# Fitting a minibinder to a DUF1579 protein

The site on this DUF1579 domain-containing protein from Erythrobacteraceae mixes aromatic rings, methionines and prolines with a few charged groups, spread over strands and loops. The chemical problem is to cover the greasy parts without crowding them or burying an unpaired polar group. Our 67-residue binder approaches it with an N-terminal loop and two helices.

Target sequence: MSMMKALLTAAALLAAPAAMAQDENGAGEDAEGSQPAKASCDGIEFRAFDFWIGRWTVANNGEALPFAMNHIESVAEGCVIRETYTPMDGPMGVSMTTLEPDTGVWHQQWVGGVPGRVHFQGGPVGDLGDTMVLTGFWGTDNNGVPRLVRMTYTYREDGTVRQLGEASSDQGTSWQVSFDLIYTPYPPQ

Starting binder: MSFFDEDRKDHFYDDVSEEELIKRFERFLKIMKEPNKDDGGDPDSNEYIEKVYELMLEVLEKKRKKK

Folding the sequences together gives this model.
Amino acid sequence: MSMMKALLTAAALLAAPAAMAQDENGAGEDAEGSQPAKASCDGIEFRAFDFWIGRWTVANNGEALPFAMNHIESVAEGCVIRETYTPMDGPMGVSMTTLEPDTGVWHQQWVGGVPGRVHFQGGPVGDLGDTMVLTGFWGTDNNGVPRLVRMTYTYREDGTVRQLGEASSDQGTSWQVSFDLIYTPYPPQ
Amino acid sequence: MSFFDEDRKDHFYDDVSEEELIKRFERFLKIMKEPNKDDGGDPDSNEYIEKVYELMLEVLEKKRKKK
């Protein structure tokens, strides 16, 4: 009988070679006391999107001239990744991204200087700890059909982050690129 | 700015007048300088801002040459 399901939270751990220095053999720490352990956001699963933390210039992929700044911070004791997006044209936007531990689902709420909010959800993908996929409905296309948006954030080996935005007007059957952004550390490394 | 514009141009500045583009560039330079203000300026940030300014001038020159 396989017990593989017991440790499926290890996807981010397998992608982080430095994290493999951590000794997992003695991790069975039971508090003998009568009180349950306090909840916190210290677990490694809460760090799966930390590669997005930073101060960035934002440009279209393949272009050198940035058109926005994005400041991504860890706040609320590590429970929230907060985005402050400041473009050269148009209003600022903000988001908060969180992990719901009871479901294992990541949620992002975005407000972009117009009424309403956009909700994305998803989680990390792959074994490298370098990819987050968040999907949600964002408005409608030119024909009034609801637009499903899939955002793929990839931490690249050169220290940049790619945010690929794809849209679907057929409930995810087919996808078209809507935006493709490169976040570059500011100042550059 | 709209991230989901199906009529999005190749560049964000293709349909913007030169005068309006200069205003946007000046605003963006101010935005880039805000993190530096309280620490007396970080040399790497200042160098990058100068490179961005040079790119802005190149864009303006290209726009002036378009018919």

Every structure and binding effect here is computed, not measured. Each mutant is built on the baseline, the best design so far, and compared with it. Edits always refer to binder residues.

## The N-terminal loop and helix 2

Problem: What is your best estimate: does F3L+D44I strengthen, weaken or preserve binding?

Solution: It weakens binding greatly, by this estimate. Binder F3 lies against target W138 and F179, with a backbone hydrogen bond to S178, while binder D44 only grazes target P187 and P188. The mutant cannot be placed reliably. Losing ring-to-ring packing may be costly, but D44I could also be responsible.

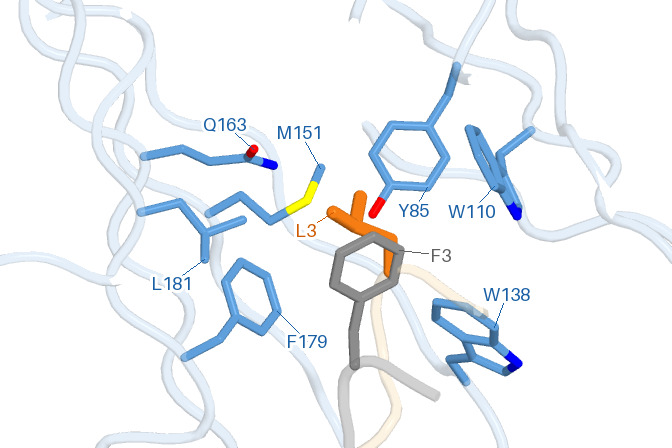
F3L near target W138 and F179, with the old side chain gray, the new one orange and target residues blue. Only one of the repeated predictions is pictured each time, with dashes for its possible hydrogen bonds; a bond that most other predictions lack is treated as absent in the text.

Problem: True or false: D44N+L55M is predicted to favor binding.

Solution: False; predicted binding is about unchanged, and the baseline stays. N44 remains peripheral, and M55, similarly greasy, takes over leucine's contact with target A64 and L65. Binder E6 loses its salt bridge to target R147, and binder Y48 its hydrogen bond to target T57, at no evident net cost.

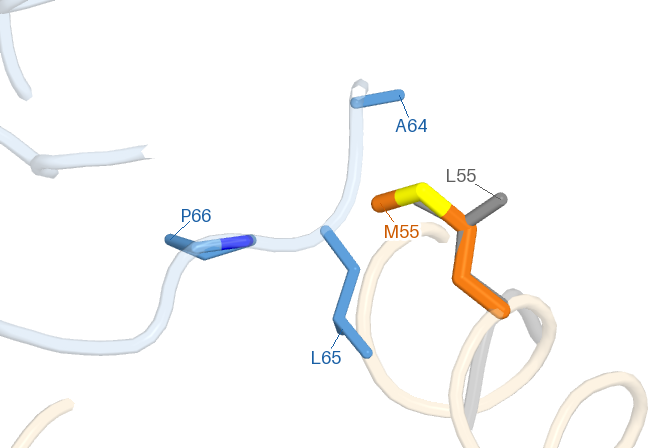
L55M beside target A64, L65 and P66.

## Helix 1 and its neighbors

Problem: Does the F28L+S45A mutant bind more tightly than the baseline?

Solution: Yes, more tightly in the prediction, and it becomes the baseline. In helix 1, L28 keeps phenylalanine's contacts with target P66, F67, A68 and M88, giving up M69. In helix 2, A45 rests on target Y186 as serine did. Binder R27 gains packing against target M88. Leucine may fit more comfortably, and alanine favors a helix, but neither edit can be credited alone.

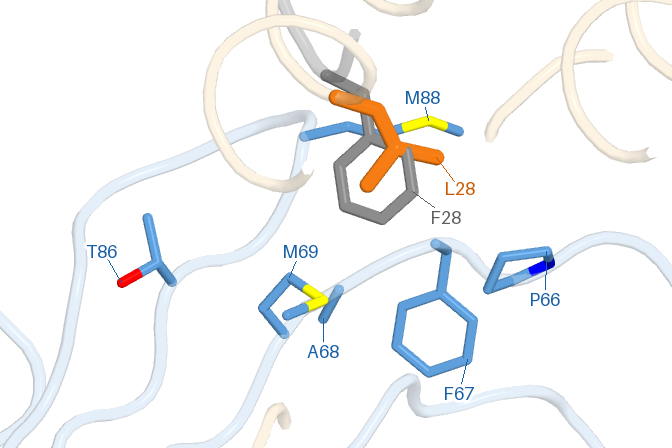
F28L among target P66, F67, A68, M69 and M88.

Problem: Would you estimate that M32W+I49Y strengthens, weakens or preserves binding?

Solution: It weakens binding sharply, by this estimate, and is discarded. Binder M32 touches target M69 and Y186, with a backbone hydrogen bond to the latter; binder I49 just brushes that tyrosine. No dependable complex emerges, perhaps because the added rings crowd this corner.

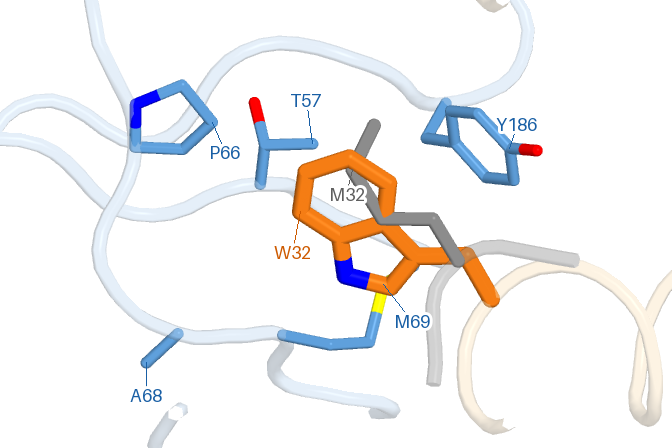
M32W near target M69 and Y186.

Problem: True or false: E6S+P35G should favor binding in the model.

Solution: False; it is predicted to disfavor binding, and the baseline stays. Binder E6 leans on target R147, whereas S6 only skims target V177 and S178. Binder P35 packs against target R55, whereas G35 hardly reaches R55 or Y186. Both contacts fade, and glycine's flexibility may also loosen this part of helix 1.

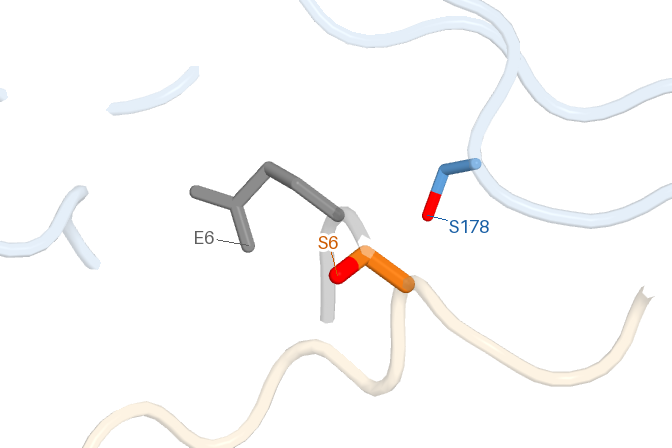
E6S near target S178, with the old binder laid onto the new pose.

Problem: Is the F25H+L28A mutant expected to bind more tightly than the baseline?

Solution: No, far less tightly. Binder F25 covers target L65 and M88, and binder L28 covers the adjoining patch around P66 and F67. The mutant finds no convincing position. A more polar ring and a much shorter side chain plausibly leave this greasy surface poorly covered.

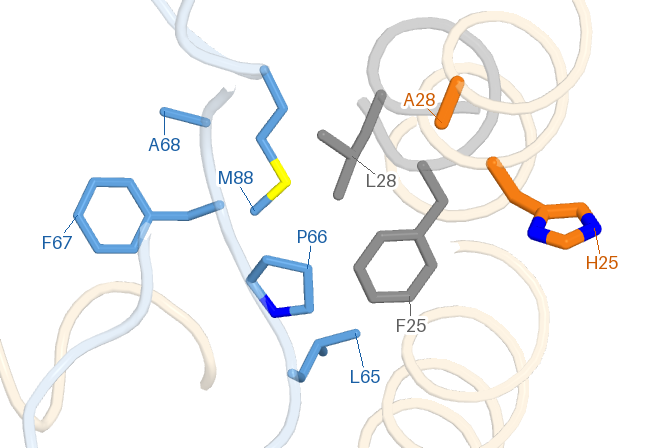
F25H+L28A near target L65, P66, F67 and M88, with the mutant laid onto the earlier pose.

Problem: What does your estimate say for L28V+M56F: stronger, weaker or preserved binding?

Solution: Much weaker, by this estimate, with no trustworthy pose, so the baseline holds. Valine is shorter than leucine and less suited to a helix, and may fall short of target P66, F67, A68 and M88. Binder M56 scarcely meets target L65, but a rigid ring there could be disruptive too.

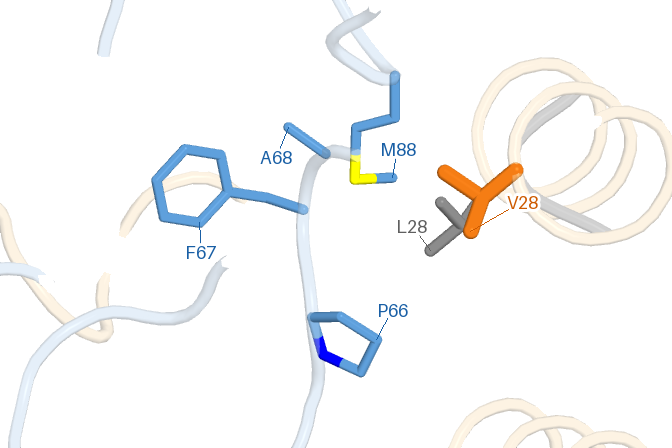
L28V facing target P66, F67, A68 and M88.

Problem: True or false: M32L+D44A is computed to favor binding.

Solution: True, and this mutant becomes the baseline. L32 keeps the packing and backbone hydrogen bond to target Y186 but releases M69, which binder P35 now touches. A44, like aspartate, only grazes target P187 and P188. Binder Y13 gains target L65, while the binder's R24 salt bridge, Y48 hydrogen bond and L28 contact with target A68 disappear. These trades do not clearly explain the gain; steadier helices may contribute.

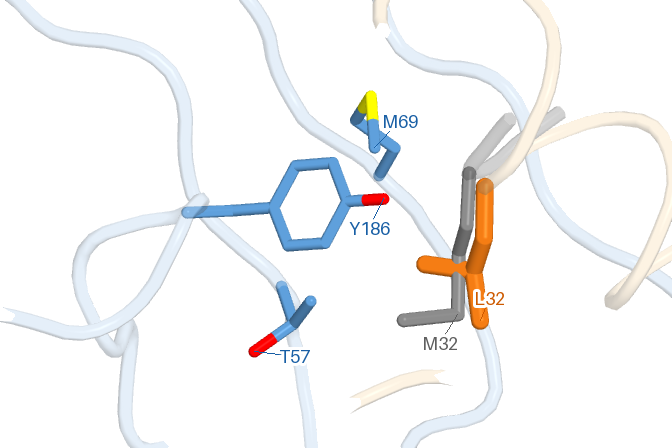
M32L beside target T57, M69 and Y186.

## The loop and the edges of the helical face

Problem: Does the R8W+V52Y mutant bind more tightly than the baseline in the model?

Solution: No, much less tightly. In the loop, W8 extends arginine's contact with target F67 to N60, F179 and L181. In helix 2, Y52 adds target L65 to valine's P66. However, the binder shifts: its P35 leaves target M69 and its L55 leaves target A64. Binder E20 nears the like-charged target D89, although binder R24 regains its salt bridge there. The added bulk seems to cost more in fit than it earns in contact.

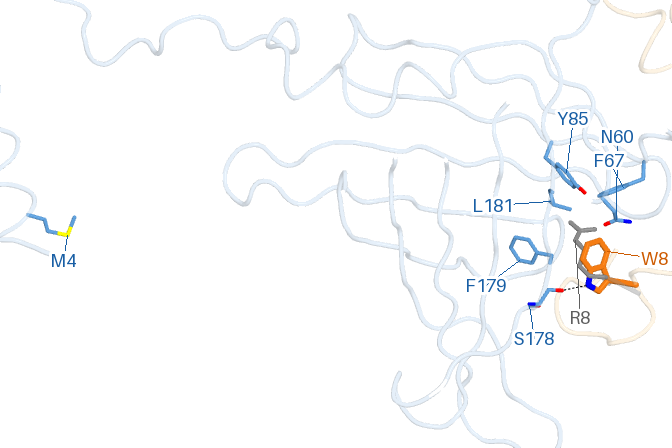
R8W among target N60, F67, F179 and L181.

Problem: By your estimate, does E6G+R24K strengthen, weaken or preserve binding?

Solution: It preserves binding, by this estimate, and the baseline stays. Binder position 6 has no lasting contact before or after. In helix 1, K24 forms a salt bridge with target D89 but drops arginine's packing on M88, and binder F12 loses target F67. The gain and losses may cancel.

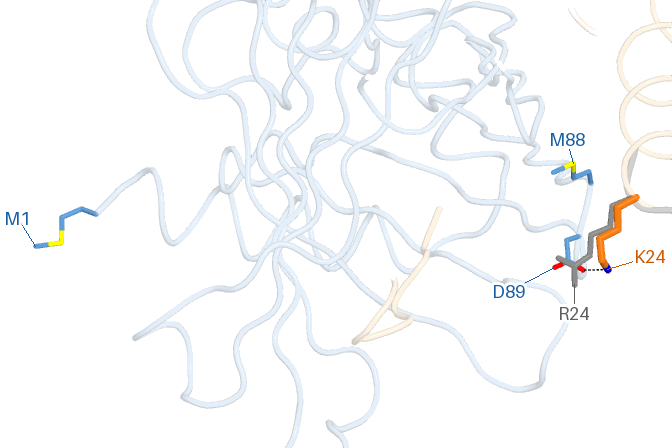
R24K beside target M88 and D89.

Problem: True or false: the prediction has D7I+R8A favoring binding.

Solution: False; predicted binding is essentially unaffected, and neither edit is kept. Binder D7 has no steady partner, whereas I7 reaches target Y85 and F179. A8 gives up target F67 and just brushes S178. The pose moves, bringing binder H11 onto target F67, F3 onto target W110 and K9 to the target D89 backbone, while binder Y13 leaves target L65. The loop apparently exchanges one set of contacts for another.

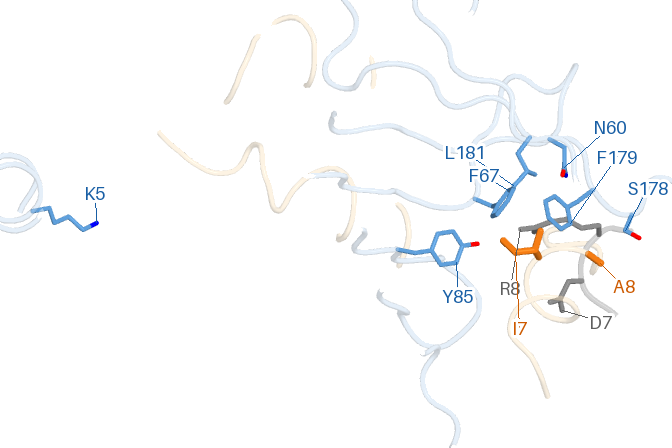
D7I+R8A near target F67, Y85, S178 and F179.

Problem: Is the F3W+R8V mutant predicted to bind more tightly than the baseline?

Solution: No, about as tightly, so the baseline remains. W3 keeps target F179 but loses W138, and V8 lacks arginine's contact with target F67. Binder L28 also leaves F67, while binder R24 pairs with target D89. A different aromatic ring seems acceptable at position 3.

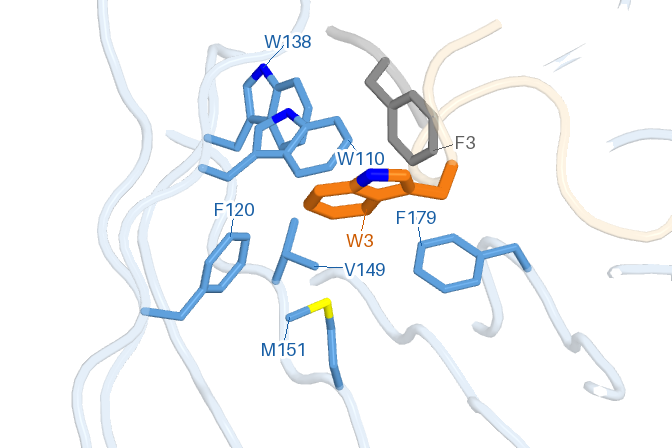
F3W near target W110, W138 and F179, with the old binder laid onto the new pose.

## The helical face and the aromatic patch

Problem: Give your best estimate: does F25H+Y48F strengthen, weaken or preserve binding?

Solution: It weakens binding severely, by this estimate, leaving the pose unresolved. Binder F25 normally covers target L65 and M88. Binder Y48 lies on target T57, Y186 and P188, and its hydroxyl makes no recorded hydrogen bond to the target in this baseline. Since both mutants containing F25H fare so poorly, the polar histidine is the likelier cause, though it is never tested alone.

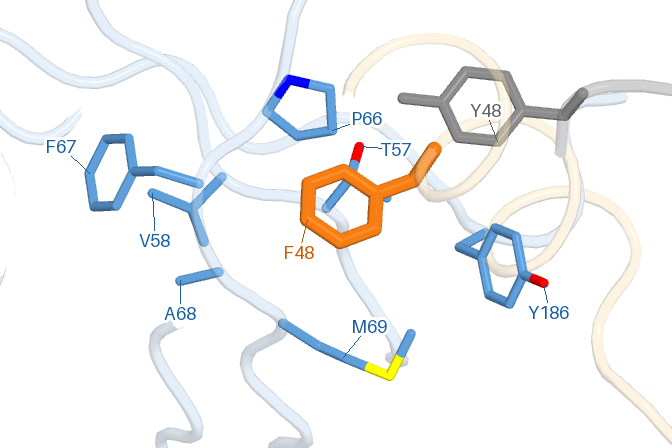
Y48F near target T57 and Y186, with the mutant laid onto the earlier pose.

Problem: True or false: F4Y+D7E is expected to favor binding.

Solution: False; expected binding hardly changes, and the baseline stays. Binder F4 touches target W138, R147, V149, S178 and F179, whereas Y4 settles against F67, F179 and L181. E7 is as unengaged as aspartate, and binder K9 gains target N60. The ring seems to find an equivalent resting place.

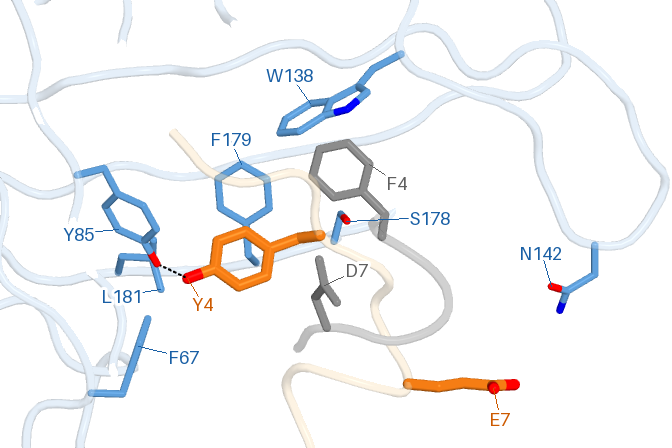
F4Y+D7E near target F67, W138, F179 and L181.

Problem: Does the D7Y+N36D mutant bind more tightly than the baseline, as modelled?

Solution: No, about equally, and it is set aside. Y7 gains target F179, while D36 loses asparagine's faint contact with target Y186. Binder D42 and A45 both leave target P187, possibly offsetting the new aromatic contact.

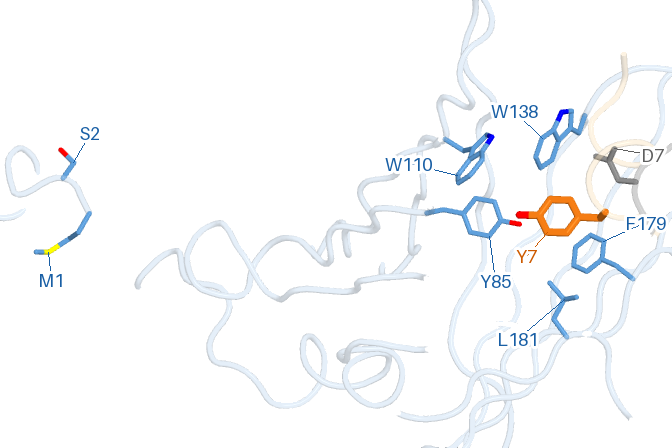
D7Y near target Y85, W138 and F179.

Problem: Would you estimate stronger, weaker or preserved binding for L28K+L32I?

Solution: Far weaker, by this estimate, with no credible placement. Lysine puts a charge where binder L28 meets the nonpolar target P66, F67 and M88. Isoleucine branches close to the backbone and may disturb position 32's hydrogen bond to target Y186. Burying the charge is the likelier penalty, but the edits are not separated.

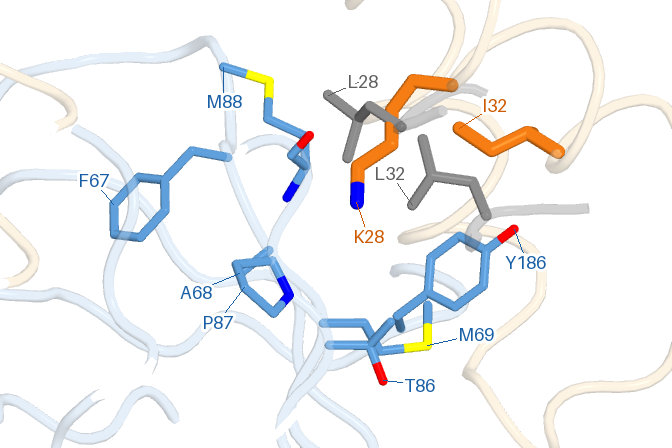
L28K+L32I near target F67, M69, M88 and Y186, with the mutant laid onto the earlier pose.

Problem: True or false: F4L+N36S would favor binding in the calculation.

Solution: False; computed binding is roughly the same, and neither edit is kept. Of phenylalanine's broad patch, L4 retains only target F179, and S36 has no steady partner. Binder L28 loses target F67, and binder A45 loses target P187. The contacts do not explain why these losses cost so little.

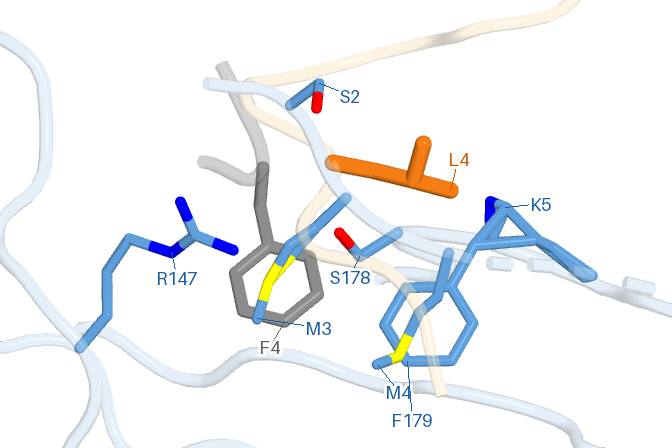
F4L near target R147, S178 and F179.

## The whole interface

The best design carries F28L+S45A and M32L+D44A. It is predicted to bind far better than the start, with a confidently modelled interface.

Final binder: MSFFDEDRKDHFYDDVSEEELIKRFERLLKILKEPNKDDGGDPAANEYIEKVYELMLEVLEKKRKKK

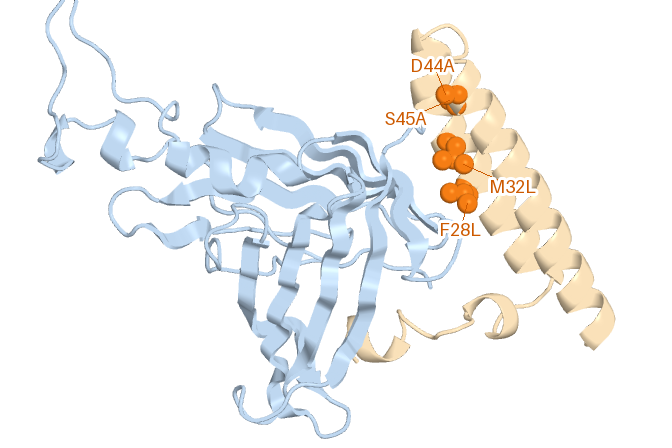
The final complex, with the target pale blue, the binder pale orange and the changed side chains as orange spheres.

The predictions favor a closely fitted, nonpolar helical face. Binder F25 and L28 cover target L65, P66, F67 and M88, supported by binder F12 and Y13. Binder I31 and P35 meet target M69, while binder L32, A45 and Y48 gather around target Y186. The favored combinations put leucine at 28 and 32 and alanine at 44 and 45, though edits always come in pairs and individual credit is uncertain.

The binder's loop is more forgiving. An aromatic ring at position 3 suits target F179, position 4 accepts phenylalanine, tyrosine or leucine, and extra hydrophobic contact at 7 brings no net gain. Arginine or lysine serves at 24, beside target D89.

The predictions argue against histidine at 25, small or charged side chains at 28, and the paired bulky additions at 32 and 49 or at 8 and 52. Leucine at 3 and glycine at 35 also warrant caution. This target appears to reward fit more than sheer side-chain size.